Researcher: The target is an Hpt domain-containing protein from Oxynema.

Target sequence: MFDFERLEEISGGDLEFQREILEAFLEDSRETLVRVRQSWQSQDAGAIADGAHQIKGSSSNVGASSIQKIALELESQAKQGNLTDTLACIEGLEEQLDGVSLFIRERLSA

Starting nanobody, numbered sequentially along its chain: QVQLVESGGGLVQVGGSLRLSCVVSGSIFSFYEMGWYRQAPGKRREMVADIITPVVIEYAGSVKGRFTISRDNAKKTSYLQMNNVKPEDTGVYYCRLSNIGDYWGQGTQVTVSS

Here is the predicted structure of the unmutated complex.
Amino acid sequence: MFDFERLEEISGGDLEFQREILEAFLEDSRETLVRVRQSWQSQDAGAIADGAHQIKGSSSNVGASSIQKIALELESQAKQGNLTDTLACIEGLEEQLDGVSLFIRERLSA
Amino acid sequence: QVQLVESGGGLVQVGGSLRLSCVVSGSIFSFYEMGWYRQAPGKRREMVADIITPVVIEYAGSVKGRFTISRDNAKKTSYLQMNNVKPEDTGVYYCRLSNIGDYWGQGTQVTVSS
Repeated sequence: MFDFERLEEISGGDLEFQREILEAFLEDSRETLVRVRQSWQSQDAGAIADGAHQIKGSSSNVGASSIQKIALELESQAKQGNLTDTLACIEGLEEQLDGVSLFIRERLSA
Repeated sequence: QVQLVESGGGLVQVGGSLRLSCVVSGSIFSFYEMGWYRQAPGKRREMVADIITPVVIEYAGSVKGRFTISRDNAKKTSYLQMNNVKPEDTGVYYCRLSNIGDYWGQGTQVTVSS
């Protein structure tokens, strides 16, 4: 689920800083994903693609490699106007963000 | 503790088929990714196939269209169906489970003979 070399690079080995980065990423990505799900309900492919693009970029920056791959697929499907699997991608992103929350609690908290 | 046990490796003729299985035992979190990696002699371990979600599946370019990864969540089992195998597919095949940590099986040998 993570590129641990990337996490180490951006945090400089500081676990408290790594936690802060991932908490900010989690909060922002969950907020974006709520809007993406709303856009899916209204069949707004452009808004889905925009939200997916945002999550893809921020997940790449923090080394959330699995989230990045799901966001890339969601963006690609939305840009092609193919909404068949976009709900499953949205649900996969929700599940993976819960995994980030679990990672923070299990690995980065005292 | 999490354990991964691969099975189904062995000798297969060029153009033939083989199915690998990987059974996960032990306590795991509710989410996990499953994948297959391989290592040929003198080469680095490389990704063959990875299920990130039911709809986000990756394949190495060299196996796309010939190999299919699948999983049975009820059995905690991953499968790699290898069709139309080539000599380049020879190597040790490793099952990987990824969640908040990384877990690897001990590997199963696949040898493609002409």

Modeller: All structures and effects on binding here are computed, not measured, and reflect how a structure prediction model judges the interface.

Researcher: The binder's V56, in CDR2, rests against target I70 and E73. Is V56→W expected to increase affinity?

Modeller: No, a large decrease is expected. The binder cannot be confidently placed, perhaps because tryptophan is too bulky to fit against this helix.

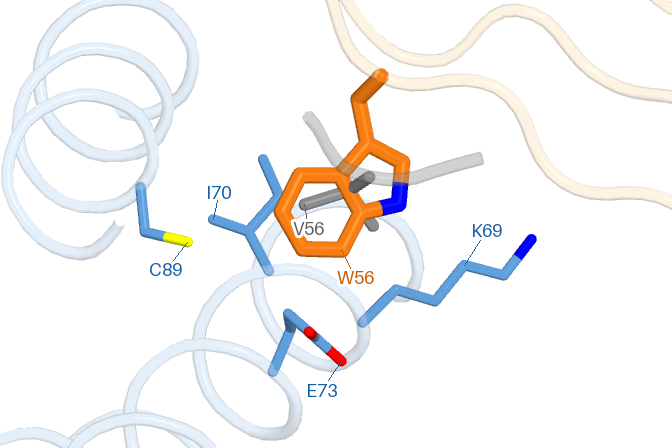
V56→W near target K69, I70, E73 and C89, with the old side chain gray, the new one orange and target residues blue. Throughout, dashed lines are the polar contacts of just the one model drawn; only those that persist from model to model count as bonds in the text.

Researcher: Also in CDR2, I52 lies against target S66, K69 and I70. Would I52→Q strengthen the grip?

Modeller: No, the predicted grip is far weaker, and no reliable pose emerges. A polar amide probably suits this snug contact poorly.

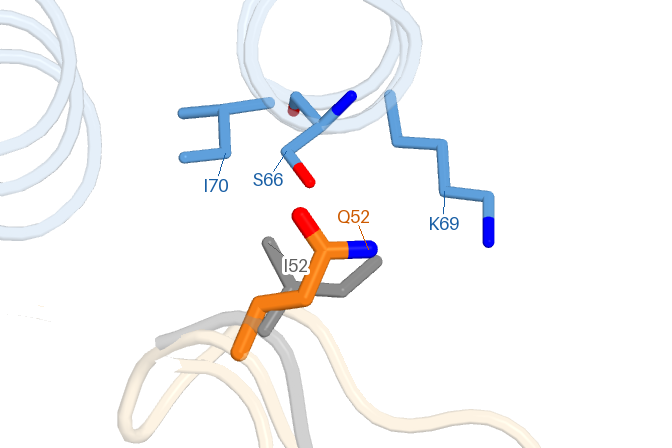
I52→Q beside target S66, K69 and I70.

Researcher: N99, in CDR3, only grazes target M1. Does N99→D improve recognition?

Modeller: Yes, predicted recognition improves, making this the running best. D99 still only grazes M1, but the binder's I100 now reaches target R107. The effect may be indirect, through loop shape or charge.

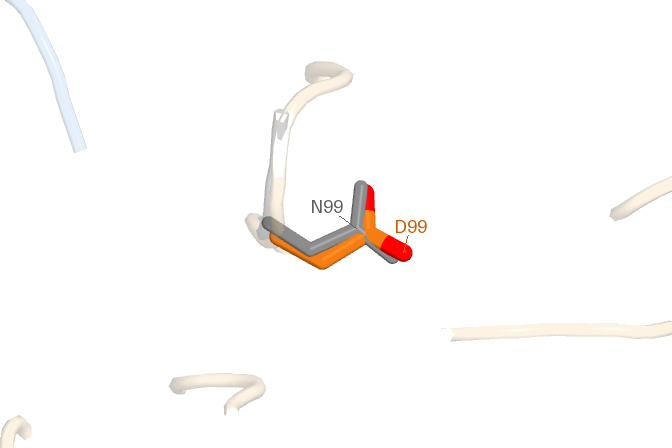
N99→D, with no target residue close enough to draw.

Researcher: F31, in CDR1, contacts target M1, E95, G99 and L102. Is the F31→Y variant a stronger binder than the running best?

Modeller: No, it is predicted to be weaker. Tyrosine keeps the other contacts but loses E95, so the added hydroxyl may shift the ring unfavorably.

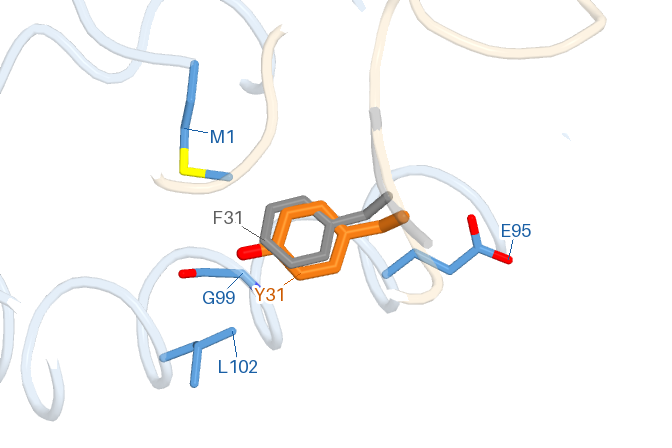
F31→Y among target M1, E95, G99 and L102.

Researcher: I100, in CDR3, nestles against target L102, F103, E106 and R107. Does I100→H disrupt association?

Modeller: Yes, severely in the prediction, leaving no trustworthy pose. A flat, polar imidazole is probably a poor partner for the hydrophobic L102 and F103.

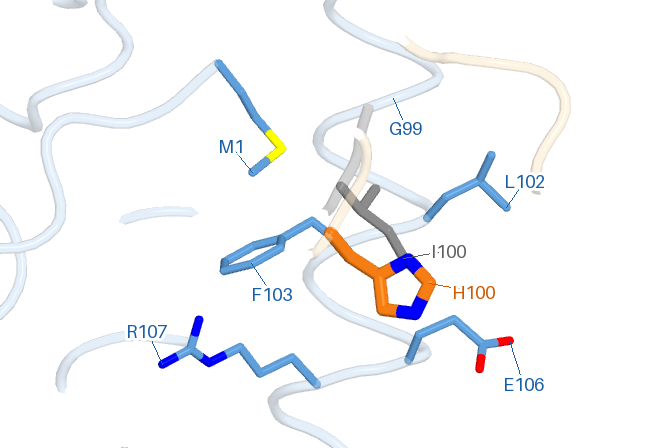
I100→H near target M1, G99, L102, F103, E106 and R107.

Researcher: E58, in CDR2, leans on target K69 and forms a salt bridge with it. How does E58→D fare against the running best?

Modeller: It is predicted to fare far worse. D58 holds no stable contact with the target. The charge is unchanged, so the shorter side chain likely falls short of the lysine.

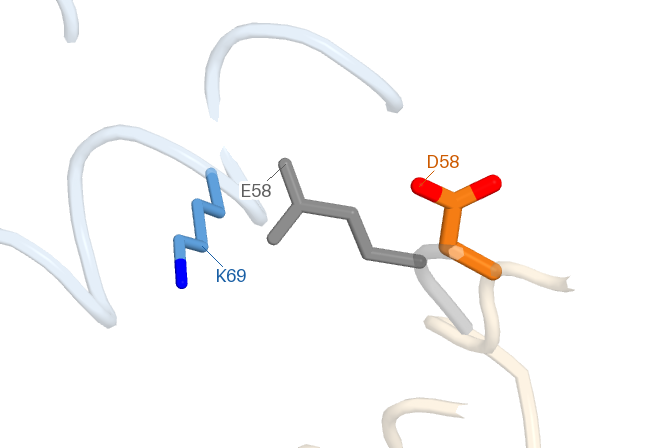
E58→D with target K69.

Researcher: V55, in CDR2, touches target A88. Is V55→Y expected to raise affinity?

Modeller: No, a decrease is expected. Tyrosine still touches A88, but the binder's E58 stops packing against target K69, and its I100 leaves target R107. The large ring may nudge the whole binder aside.

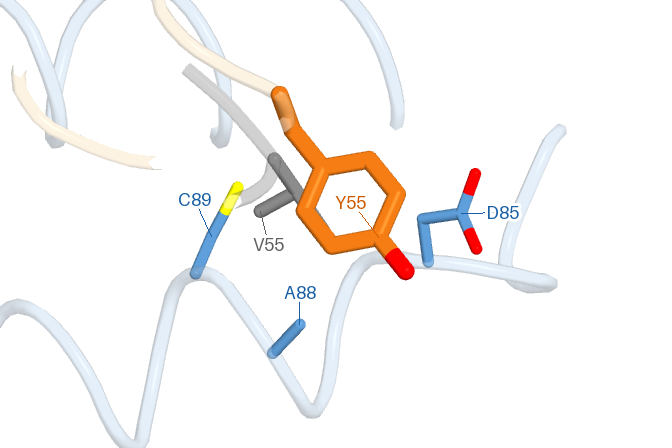
V55→Y near target D85, A88 and C89.

Researcher: E33, in CDR1, hydrogen-bonds to target S66. Would E33→L tighten the grip?

Modeller: No, the modelled grip weakens sharply and the pose becomes uncertain. Leucine cannot make that hydrogen bond, and probably puts a greasy group in a polar spot.

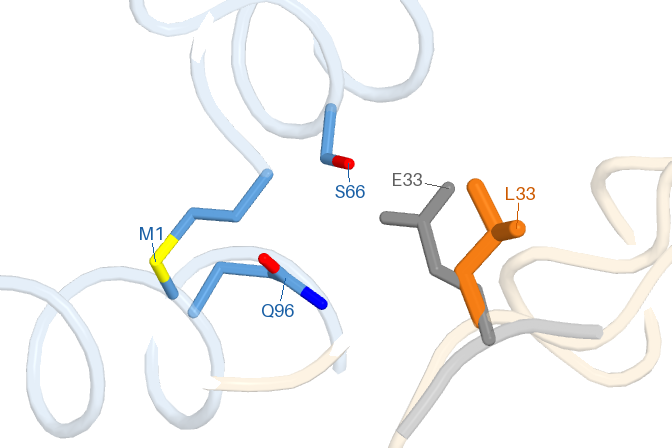
E33→L near target M1, S66 and Q96.

Researcher: Back at the binder's V55, against target A88, does V55→T improve recognition?

Modeller: No, predicted recognition is about the same, so valine stays. Threonine keeps the A88 contact, though the binder's V56 loses target I70. Its valine-like shape suggests that size matters more than polarity here.

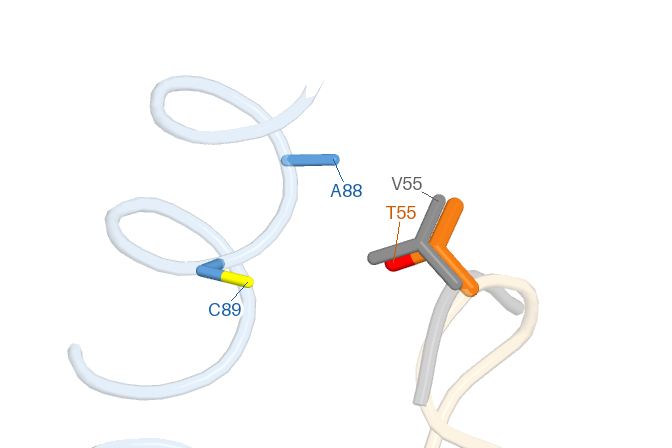
V55→T beside target A88 and C89.

Researcher: S30, in CDR1, just brushes target E95. Is the S30→Y variant a stronger binder?

Modeller: No, it is predicted to be roughly equivalent, and serine stays. Tyrosine lies against E95 and hydrogen-bonds to target D98, but such contacts may barely repay the cost of displacing water.

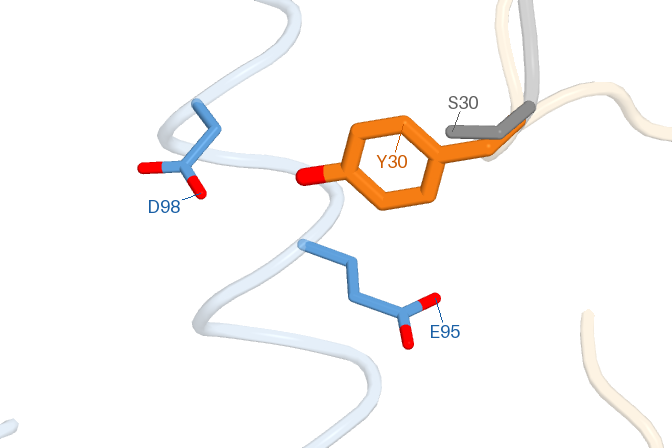
S30→Y with target E95 and D98.

Researcher: The binder's F31 contacts target M1, E95, G99 and L102, while R96, in CDR3, skims M1. Does F31→L with R96→I disrupt association?

Modeller: Yes, heavy disruption is predicted, with no dependable pose. Removing the ring could alter packing, and removing the charge could unsettle CDR3, but their effects cannot be separated.

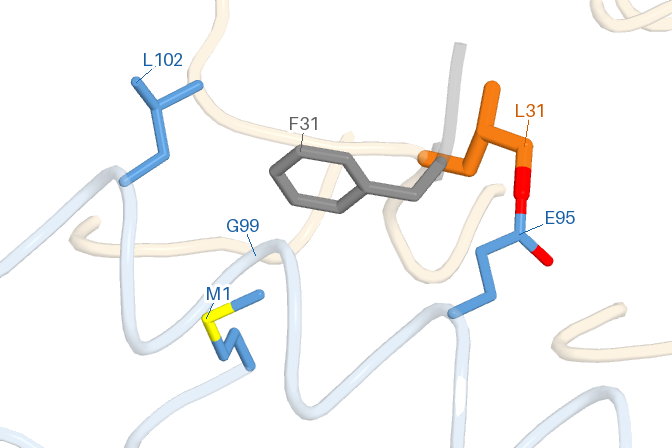
F31→L among target M1, E95, G99 and L102.

Researcher: In CDR2, D50 hardly touches target K69, and T53 sits against target I70. How does D50→Q with T53→R fare?

Modeller: Far worse in the prediction, which cannot settle on a pose. The pair removes a negative charge near K69 and adds a long, positive side chain beside I70; either might be responsible.

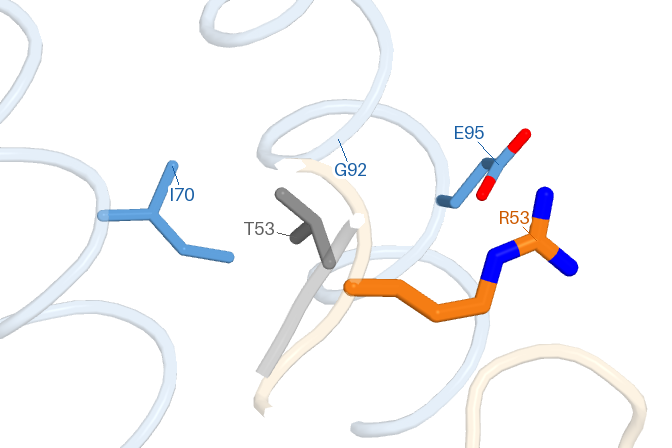
T53→R near target I70, G92 and E95.

Researcher: In CDR1, F29 contacts target L102, and E33 bonds to target S66. Is F29→L with E33→P expected to increase affinity?

Modeller: No, a decrease is expected. L29 keeps L102, but P33 only grazes target S66 and Q96. The binder's I28 gains target L102 and its V55 gains target D85, while its F31 loses target M1, G99 and L102. The missing hydrogen bond and a shifted loop may both contribute.

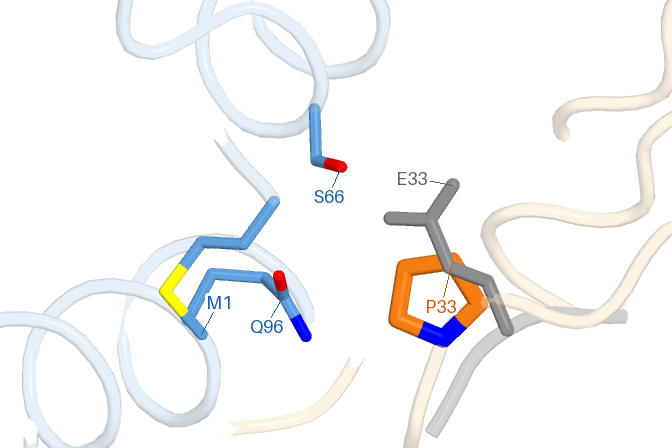
E33→P near target M1, S66 and Q96.

Researcher: The binder's F31 still covers target M1, E95, G99 and L102. Would F31→P strengthen the grip?

Modeller: Yes, the predicted grip strengthens, and this becomes the running best. Proline rests on target E95 and Q96, and the binder's I100 picks up target M1. An aromatic ring is evidently unnecessary; proline may stiffen CDR1 in a useful shape.

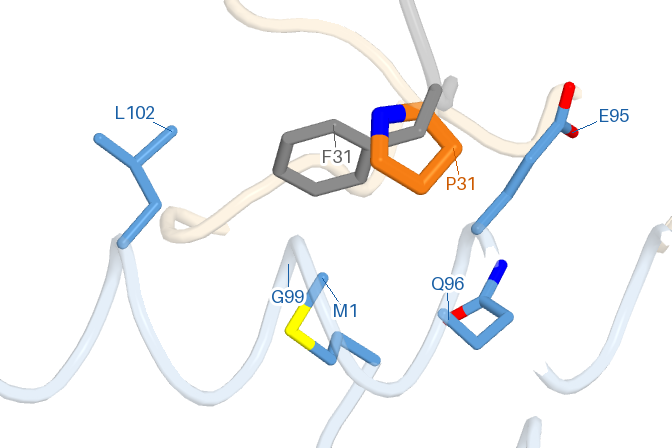
F31→P among target M1, E95, Q96, G99 and L102.

Researcher: The binder's F29 now meets target L102 and E106, and its T53 meets target I70. Does F29→S with T53→I improve recognition?

Modeller: Yes, predicted recognition improves, and both are carried forward. S29 scarcely reaches L102, while I53 contacts target I70 and G92. Added hydrophobic packing is a plausible reason, though neither substitution can be credited alone.

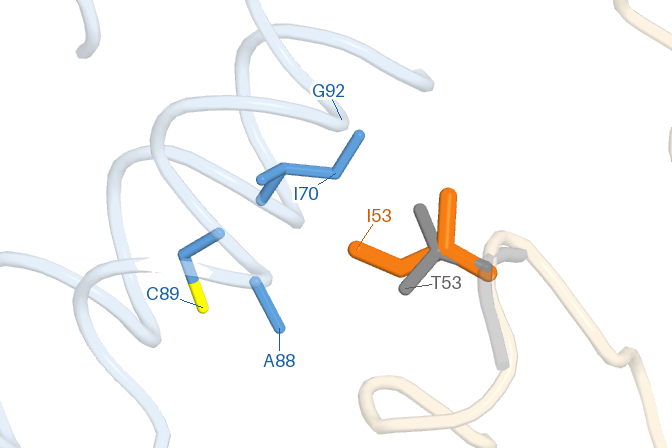
T53→I near target I70, A88, C89 and G92.

Researcher: In CDR3, S98 hydrogen-bonds to the backbone of target M1, and I100 contacts target M1, L102, F103 and E106. Is the variant with S98→N and I100→L a stronger binder?

Modeller: No, it is predicted to be weaker. N98 keeps the hydrogen bond. L100 loses M1, retains the rest and adds a backbone hydrogen bond to target R107. Leucine's different branching may fit less well, but the pair leaves the cause open.

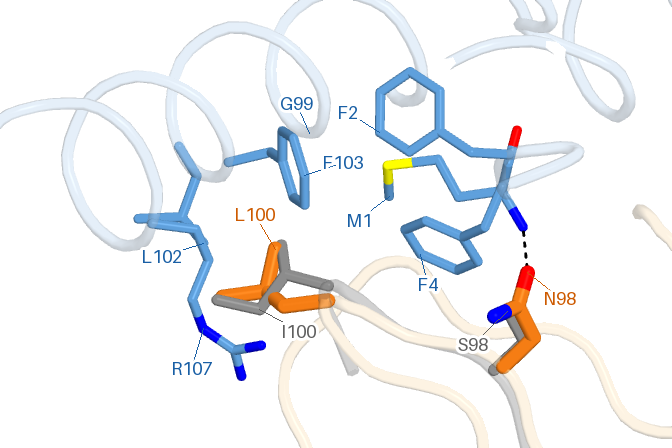
I100→L and S98→N near target M1, F2, F4, G99, L102, F103 and R107.

Researcher: The binder's I52 lies against target S66, K69 and I70, and its S98 bonds to target M1's backbone. Does I52→V with S98→N disrupt association?

Modeller: No, association is predicted to improve, so both stay. V52 keeps isoleucine's contacts, and N98 hydrogen-bonds to the backbones of target M1 and F2, using its own backbone for M1 too. The binder's E33 gains a salt bridge to target K69, its V56 reaches K69, and its D102 meets target F4. Lost are the packing contacts of binder P31, I53 and E58 with target G99, G92 and K69, respectively. The binder may sit differently, and since S98→N also appears in a weaker variant, its effect is unresolved.

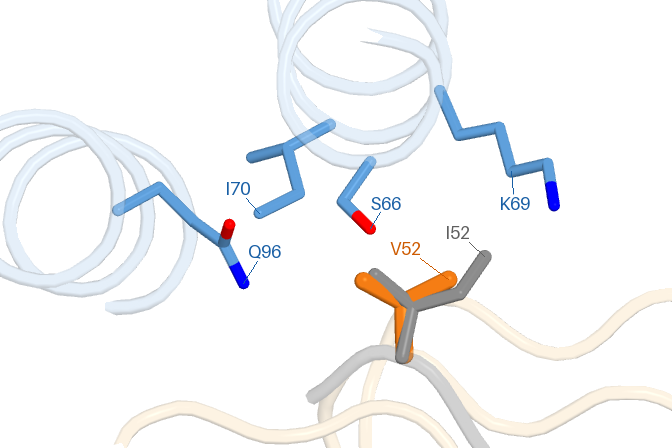
I52→V beside target S66, K69, I70 and Q96.

Researcher: Which design is best overall?

Modeller: This last one, carrying F29→S, F31→P, I52→V, T53→I, S98→N and N99→D. It is predicted to bind far better than the start, with a confidently modelled interface.

Final sequence: QVQLVESGGGLVQVGGSLRLSCVVSGSISSPYEMGWYRQAPGKRREMVADIVIPVVIEYAGSVKGRFTISRDNAKKTSYLQMNNVKPEDTGVYYCRLNDIGDYWGQGTQVTVSS

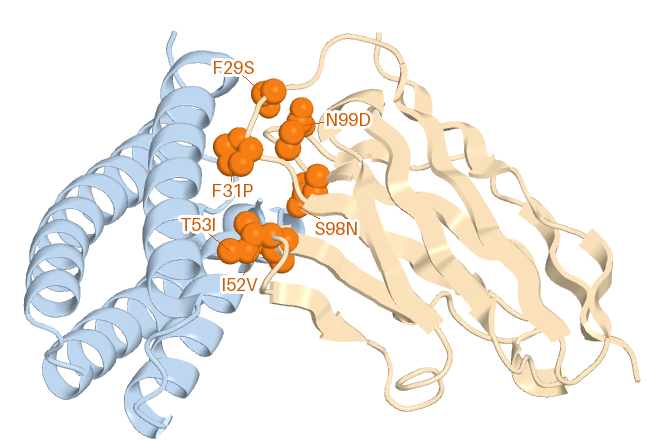
The final complex, with the target pale blue, the binder pale orange and side chains that differ from the start as orange spheres.

Researcher: What does this target want from a binder?

Modeller: The predictions favor compact aliphatic side chains in CDR2: V52, I53 and V56 around target I70, and V55 against target D85 and A88, where threonine is tolerated. They favor acids near target K69. The binder's E33 and D50 end up forming salt bridges with it, and E33 also bonds to target S66.

Elsewhere, they favor binder I100 against target L102 and F103, proline at binder position 31 against target M1, E95 and Q96, and aspartate at binder position 99. The binder's N98 supplies hydrogen bonds to the target's N-terminal backbone.

In the binder, they disfavor large aromatics at 55 or 56, tyrosine at 31, glutamine at 52, histidine at 100, losing the glutamate at 33 and shortening the one at 58.